# Designing a minibinder against Cas2, substitution by substitution

The starting design is an 88-residue minibinder that lays a strand and a helix against its target, the CRISPR-associated endoribonuclease Cas2 from Erysipelotrichales.

Target sequence: MKKYTKGLKYGGNMYLIVIYDIKQEENYTKRQRYVFKTCKKYLTHIQNSVFEGELDRAQYLSLSSELKKYLIEDIDSCIIFSARNNVWMKKDFITRKLEGNDQFI

Starting binder: QKYIELEISLTVMRKGKWIVVEFRFKFDKDEDEEEIIEKLKKIREIRKNEIKKNFPKIFSKSFWKKAKKALSAFFMAILEIFLILKKQ

This is the structural model for those sequences.
Amino acid sequence: MKKYTKGLKYGGNMYLIVIYDIKQEENYTKRQRYVFKTCKKYLTHIQNSVFEGELDRAQYLSLSSELKKYLIEDIDSCIIFSARNNVWMKKDFITRKLEGNDQFI
Amino acid sequence: QKYIELEISLTVMRKGKWIVVEFRFKFDKDEDEEEIIEKLKKIREIRKNEIKKNFPKIFSKSFWKKAKKALSAFFMAILEIFLILKKQ
Repeated sequence: MKKYTKGLKYGGNMYLIVIYDIKQEENYTKRQRYVFKTCKKYLTHIQNSVFEGELDRAQYLSLSSELKKYLIEDIDSCIIFSARNNVWMKKDFITRKLEGNDQFI
Repeated sequence: QKYIELEISLTVMRKGKWIVVEFRFKFDKDEDEEEIIEKLKKIREIRKNEIKKNFPKIFSKSFWKKAKKALSAFFMAILEIFLILKKQ
């Protein structure tokens, strides 16, 4: 396992933004709570159902696996944007863009 | 090294599994900011269309609106970090 990450040392961690929408249907409160808690465990809450953070590959796989447990594919929506080599990605820039300085609106 | 390599992935839940769309980009460290912005704008539009094409009925209007906003913020953050790294 360490051998596979050596080639990624300068690429380091993955930077992610996770966005989701849990539809008010079957087991909504449980699914929303689980998904929110799962994202909080790995990432920083930005606003609403938007999270960002830096994860290594193992953490990313854990996050994605845990999210699958409660997301219902034809009901819920989830997108993960990710970039490798997160030395380039600063959490502060993403947070500032999402918190209100949104020139794309 | 004259190039900065970036791998971007978009991952969407579909049919009980994660569908991943990956792209790799090379940026010459000597490219000016305007050239980088134009590349990122093209990439953003292509990816937006691929999401719409592959998942046309999955997203509600409100979620799509949120996703477009997050996608734009994501690429702006990539640009800002790239410019900071370029100055080093």

The binder's first strand pairs with a target strand, making backbone hydrogen bonds to Ile80, Ser82 and Arg84. Binder Trp18 rests among target Ser64, Leu67, Leu71, Cys78 and Ile80. The binder's second helix, which carries Phe63, Lys66, Ala70 and Phe74, covers the target's strands around Ile19 and Phe81.

All structures and effects described here come from computer prediction and may not reflect real binding. Each trial modifies the template, meaning the best design so far.

## Trial 1: F63H

The F63H variant is predicted to be a weaker binder than the template. Phe63, in the binder's second helix, lies across target Ile19, Tyr20, Asp21, Ser77, Cys78 and Ile79. Histidine adds a hydrogen bond to Ser77 but keeps only that residue and Asp21 as partners, and the binder moves. The smaller, more polar ring probably suits the two isoleucines poorly. Phe63 stays.

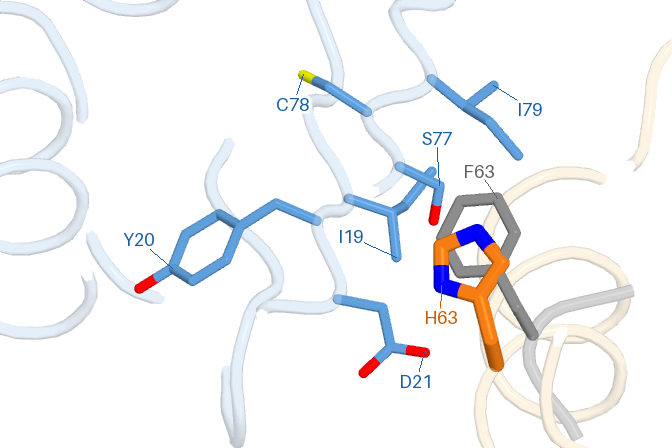
F63H near target Ile19, Asp21, Ser77 and Ile79, with the old side chain in gray, the new one in orange and target residues in blue. Dashes in these pictures mark polar contacts in a single prediction; the text follows the consensus of the predictions, so the two can differ.

## Trial 2: F23Y

Taken alone, F23Y may well tighten binding, according to the prediction. Neither ring makes lasting contact with the target from this spot on the binder's second strand. Elsewhere, binder Ala77 reaches target Tyr15 and binder Ile78 reaches target Ala83, so the added hydroxyl may act indirectly, through how the binder sits. F23Y joins the template.

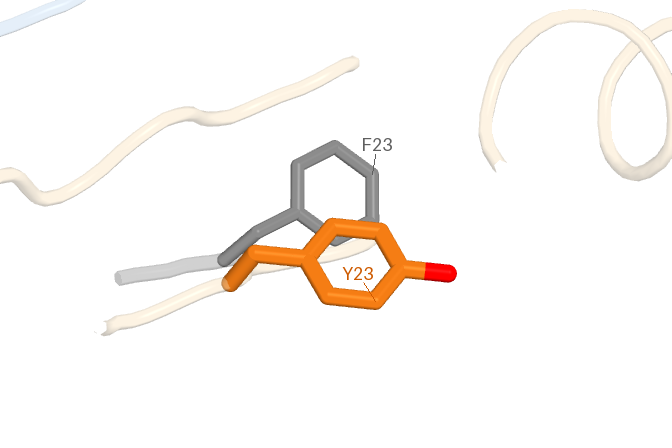
F23Y, with no target residue near enough to draw.

## Trial 3: F63W

Variant F63W behaves in the model as a severely compromised binder. Tryptophan keeps most of phenylalanine's partners but loses target Cys78, and nearby binder Phe59 and Lys66 let go of target Ser77 and Ile19, respectively. The larger ring may crowd its neighbors. Together with the histidine result, this suggests a site particular about both size and polarity. The template keeps Phe63.

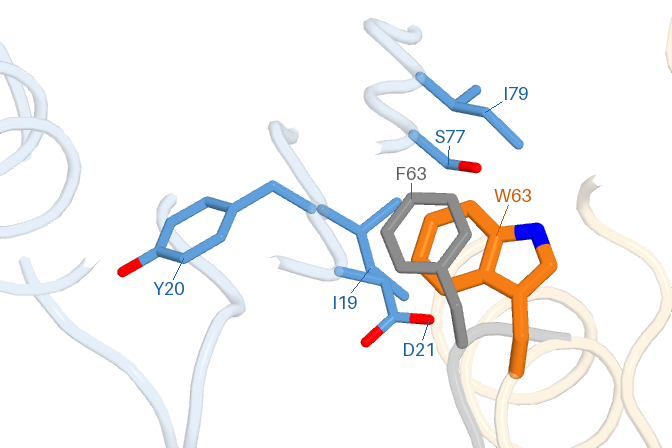
F63W beside target Ile19, Tyr20, Asp21, Ser77 and Ile79, with the old binder superimposed on the new pose.

## Trial 4: E22P

The E22P variant is expected to be a stronger binder than the template. Position 22, on the binder's second strand, has no regular target partner before or after. The binder does settle differently, bringing its Leu6 against target Asn85 and its Ile8 against target Ala83. Proline restricts the backbone, which might favor this placement of the neighboring strand. E22P is carried forward.

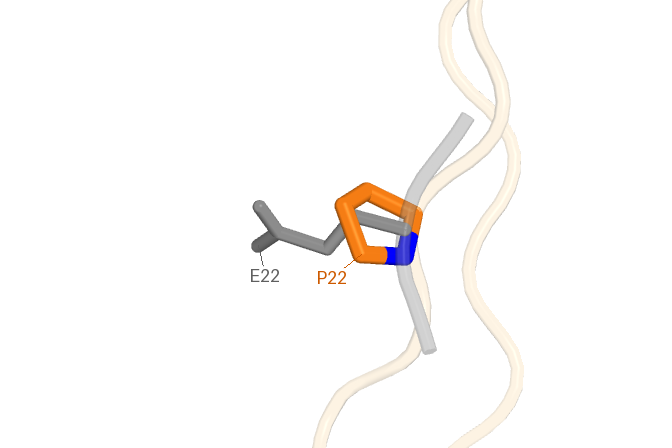
E22P, with no target residue within drawing range.

## Trial 5: R24F

On its own, R24F may well leave predicted binding about as tight as the template's. Arginine and phenylalanine both just graze target Asn86 from the binder's second strand, so the ring finds little surface to cover. Binder Ile8 loses target Ala83 and binder Ile58 loses a backbone hydrogen bond to target Ser77, at no clear cost. Arg24 stays.

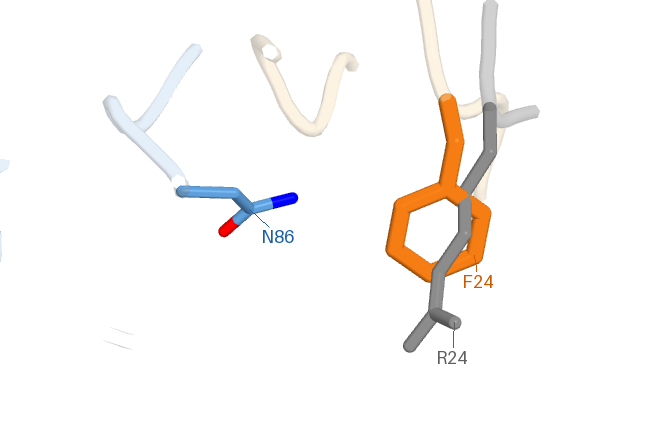
R24F next to target Asn86.

## Trial 6: S60K

Variant S60K behaves as an improved binder in the prediction. In the loop before the binder's second helix, serine brushes target Asp21, whereas lysine brushes target Ile75. Binder Met13 gains contact with target Glu73, while binder Phe59 leaves target Ser77. The new positive charge forms no salt bridge with the target, and these contacts do not clearly explain the gain. S60K enters the template.

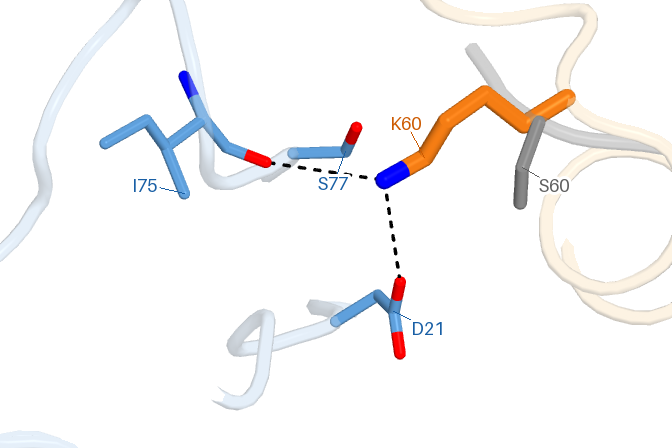
S60K near target Asp21, Ile75 and Ser77, with the old binder overlaid on the new pose.

## Trial 7: R24F

Made in the template that now carries Lys60, the R24F variant is predicted to be a weaker binder. Binder Arg24 here lies close to target Arg84, so removing its charge might seem helpful. But phenylalanine finds no stable partner, and binder Ile8 again loses target Ala83. Since that loss also occurred in trial 5, it cannot by itself explain the different outcome. Arg24 is retained.

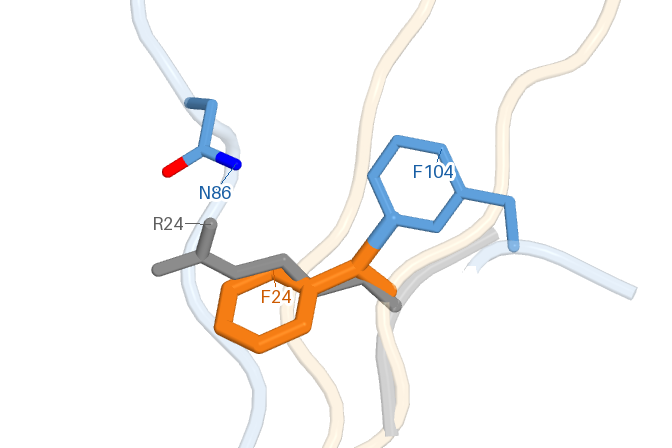
R24F with target Asn86 and Phe104, the old binder superimposed on the new pose.

## Trial 8: S9T

By itself, S9T may well loosen binding, the model suggests. Position 9, on the binder's first strand, keeps its backbone hydrogen bond to target Ser82. Binder Met13 loses target Glu73, while binder Lys69 and Ser72 pick up target Leu98 and Ile105, respectively. Threonine usually suits strands, and the contacts offer no clear reason why its extra methyl hurts here. Ser9 stays.

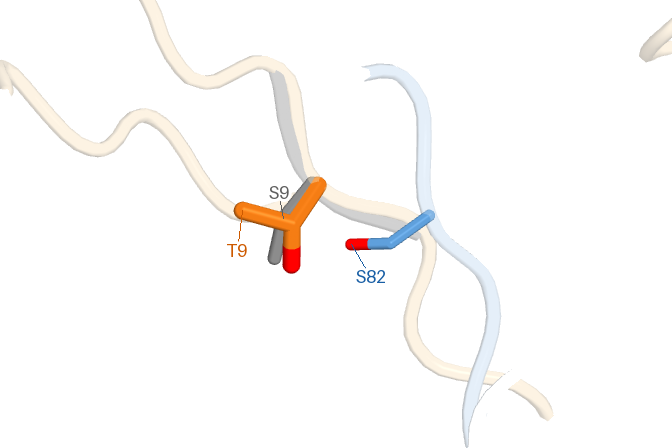
S9T alongside target Ser82.

## Trial 9: A77L

Variant A77L is modelled as a compromised binder. Ala77, in the binder's second helix, sits snugly against target Tyr15, yet the larger leucine only skims it. Binder Phe74, one turn away, also loses Tyr15, and binder Ile8 loses target Ala83. A small side chain probably lets the helix lie closer to the tyrosine. The template keeps Ala77.

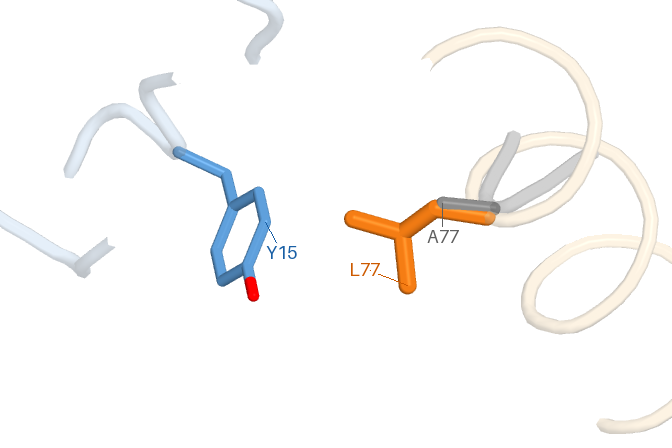
A77L beside target Tyr15, with the old binder overlaid on the new pose.

## Trial 10: E80N

The E80N variant is essentially no different from the template in predicted binding. Glu80, further along the binder's second helix, formed a salt bridge with target Lys97 in the starting design but has no consistent partner in this template. Asparagine only brushes target Arg96. The charge apparently contributes little at this stage, and the substitution is not adopted.

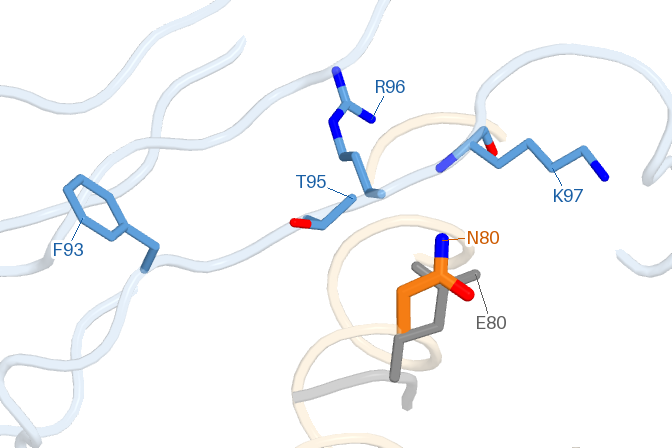
E80N near target Phe93, Thr95, Arg96 and Lys97.

## Trial 11: I81M

Taken alone, the I81M variant may well bind as tightly as the template, going by the prediction. Ile81, on the same helix, is not firmly engaged in this template, and the longer, flexible methionine just reaches target Tyr15 and Asn85. As the binder repositions, its Ile78 gains target Ala83 and its Ala70 loses target Phe81, changes that may offset each other. Ile81 stays.

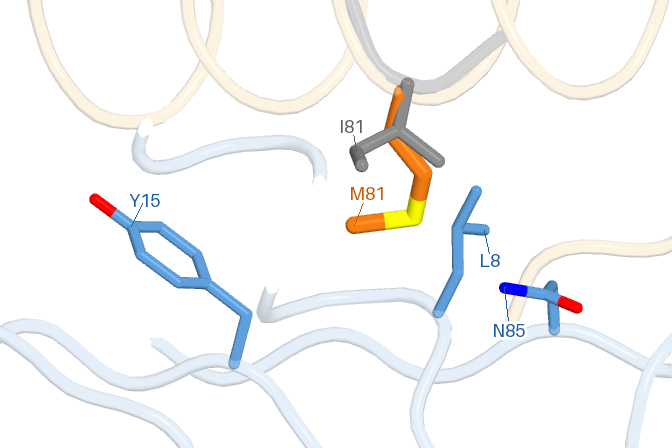
I81M with target Leu8, Tyr15 and Asn85, the old binder superimposed on the new pose.

## Trial 12: F74L

Variant F74L behaves as a badly compromised binder in the model. From the middle of the binder's second helix, Phe74 spans target Tyr15, Ile17, Phe81, Ser82 and Ala83. Leucine holds on to Tyr15 alone, and binder Ile8 and Ile51 lose target Ala83 and Phe81, respectively. Hydrophobicity alone seems insufficient, with a broad, flat ring probably needed to bridge these target strands. Phe74 is retained.

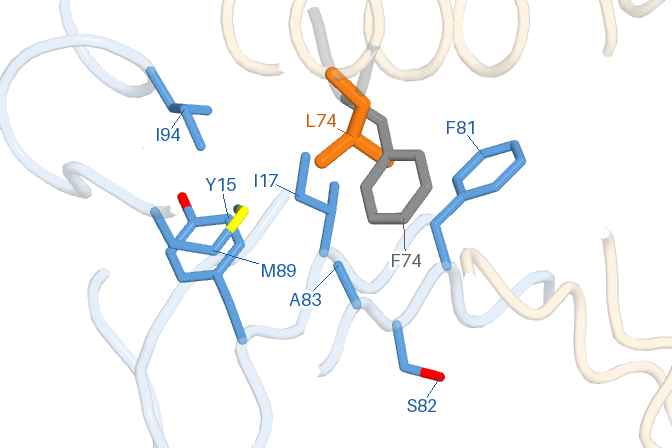
F74L among target Tyr15, Ile17, Phe81, Ser82 and Ala83.

## Trial 13: L6F

The L6F variant is predicted to be a stronger binder than the template. Both side chains lean on target Asn85 from the binder's first strand. With phenylalanine, binder Leu85 also reaches Asn85, binder Glu5 gains a backbone hydrogen bond to target Asn86, and binder Arg24 is no longer near target Arg84. The wider ring may help seat this end of the strand pairing. L6F is carried forward.

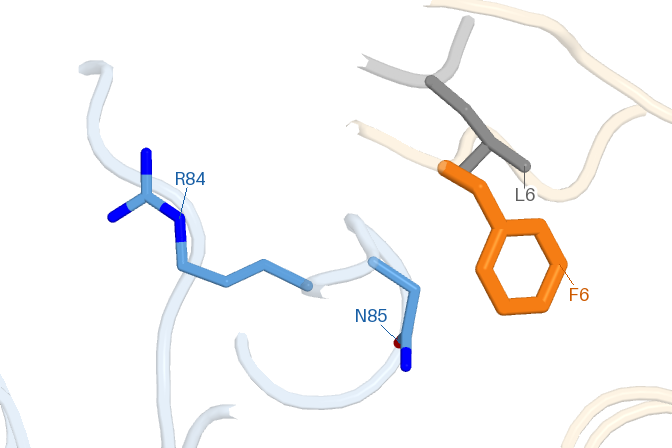
L6F next to target Arg84 and Asn85.

## Trial 14: Q1G

In isolation, Q1G may well leave computed binding much as it was. Gln1, at the binder's N-terminus, hydrogen-bonds to target Lys90, and glycine gives up that interaction. Binder Phe63 meanwhile regains target Cys78. A hydrogen bond at a mobile chain end is probably worth little, since water can replace it. The template is unchanged.

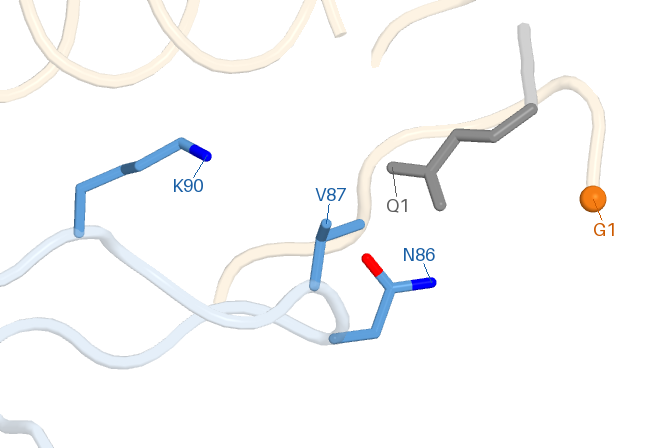
Q1G near target Asn86, Val87 and Lys90.

## Trial 15: Q1E

Variant Q1E behaves, by prediction, as a binder roughly equivalent to the template. Glutamate could in principle form a salt bridge with target Lys90, but it loses glutamine's hydrogen bond and makes only glancing contact. As with glycine, the binder's first side chain seems to matter little. Gln1 stays.

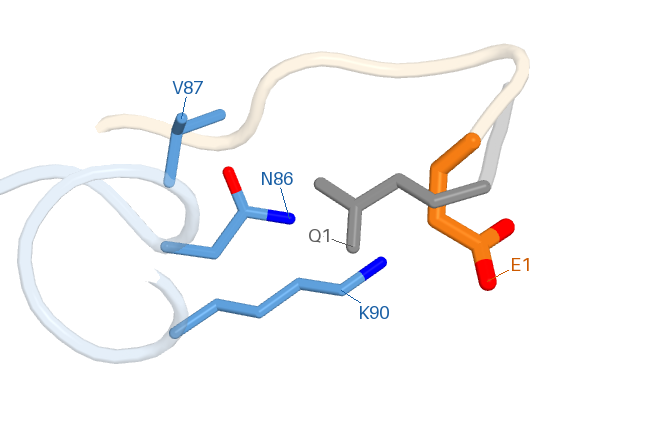
Q1E with target Asn86, Val87 and Lys90.

## Trial 16: V12I/K17R/F74I

The V12I/K17R/F74I variant is predicted to be a much weaker binder than the template. On the binder's strands, Ile12 meets target Ile79 more fully than valine did, and Arg17 gives up lysine's light touch on target Lys68. In the second helix, Ile74 keeps target Ile17 and Phe81 but loses Tyr15, Ser82 and Ala83. The binder moves, breaking the hydrogen bonds between its Glu5 and target Asn86.

Given F74L, losing the ring is the likeliest cause, although this trial cannot separate the substitutions. None is kept.

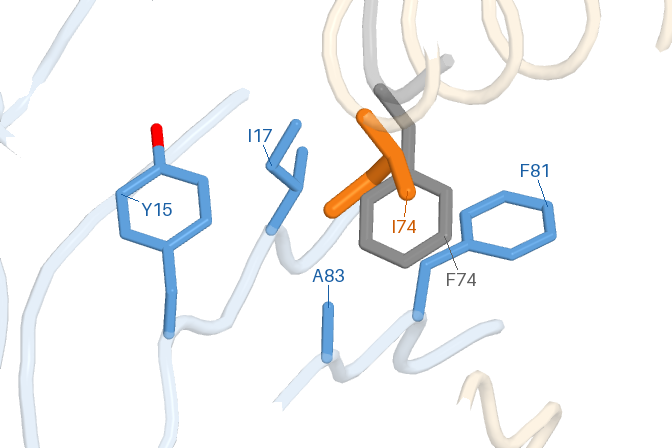
F74I against target Tyr15, Ile17, Phe81 and Ala83, with the old binder overlaid on the new pose.

## Trial 17: M13F/E50K/I84S

Taken together, M13F/E50K/I84S may well tighten binding, according to the model. On the binder's first strand, Met13 touches only target Lys68, whereas Phe13 also covers Leu71 and Glu73 and makes a backbone hydrogen bond to Cys78. In the adjusted pose, binder Thr11 gains target Ile80, and binder Lys15 loses its hydrogen bond to target Glu73. Positions 50 and 84, in the binder's first and second helices, stay disengaged from the target.

A ring lying on the leucine and the lysine's aliphatic stem is a plausible explanation, but M13F is not tested alone. All three substitutions join the template.

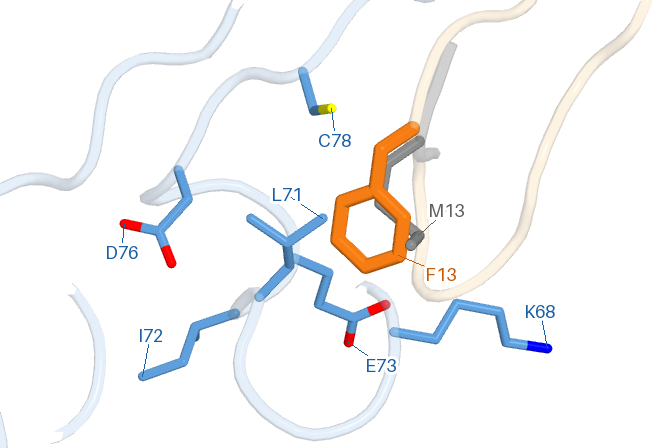
M13F among target Lys68, Leu71, Glu73 and Cys78.

## Trial 18: A70W

Variant A70W is modelled as a binder about equivalent to the template. Ala70, in the binder's second helix, touches target Ile19 and Phe81. Tryptophan keeps Ile19 and trades Phe81 for Ile46, Gln47 and Val50. The binder shifts, and its Thr11, Ile51 and Ile58 lose target Ile80, Phe81 and Ile79, respectively. Making room for the ring seems to cost about what it gains, so Ala70 stays.

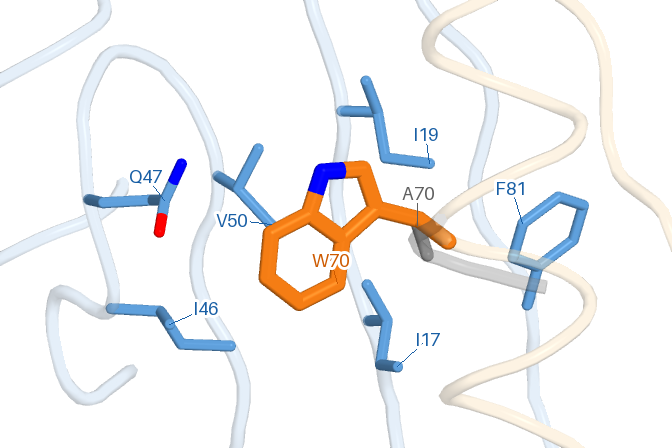
A70W with target Ile19, Ile46, Gln47, Val50 and Phe81.

## What this target wants from a binder

The best design is the trial 17 variant, carrying L6F/M13F/E22P/F23Y/E50K/S60K/I84S. It is predicted to bind far better than the starting design, with a confidently modelled interface.

Final binder: QKYIEFEISLTVFRKGKWIVVPYRFKFDKDEDEEEIIEKLKKIREIRKNKIKKNFPKIFKKSFWKKAKKALSAFFMAILEIFLSLKKQ

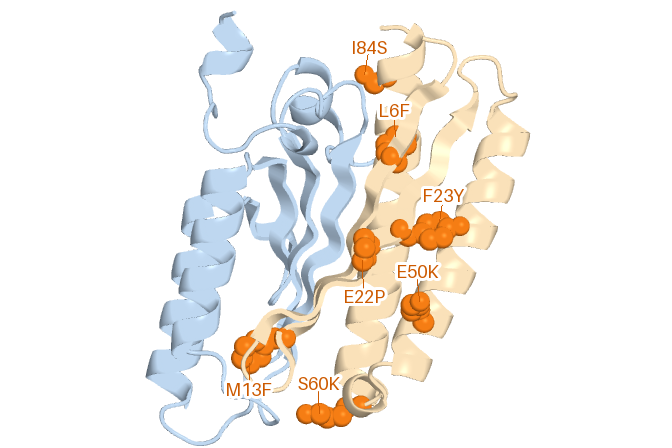
The final complex, with the target in pale blue, the binder in pale orange and side chains that differ from the start as orange spheres.

The predictions favor a binder strand that pairs with the target from Cys78 to Asn86, with an aromatic ring near each end. Binder Phe6 lies against target Asn85, and binder Phe13, whose benefit is seen only in combination, lies against target Lys68 and Leu71. Binder Trp18 and Lys66 also make extensive contacts, though neither is varied.

On the second helix, the model favors phenylalanine at binder position 63, over target Ile19 and Ile79, and at 74, across target Tyr15, Ile17 and Phe81. Alanine suits position 77 and is enough at 70. Binder Pro22, Tyr23 and Lys60 are favored too, apparently for indirect reasons, while the substitutions tried at 1, 80 and 81 make little difference.

The predictions argue against histidine or tryptophan at binder position 63, leucine at 77, threonine at 9 and, in the later template, phenylalanine at 24. They also weigh heavily against replacing the ring at 74 with a branched aliphatic side chain.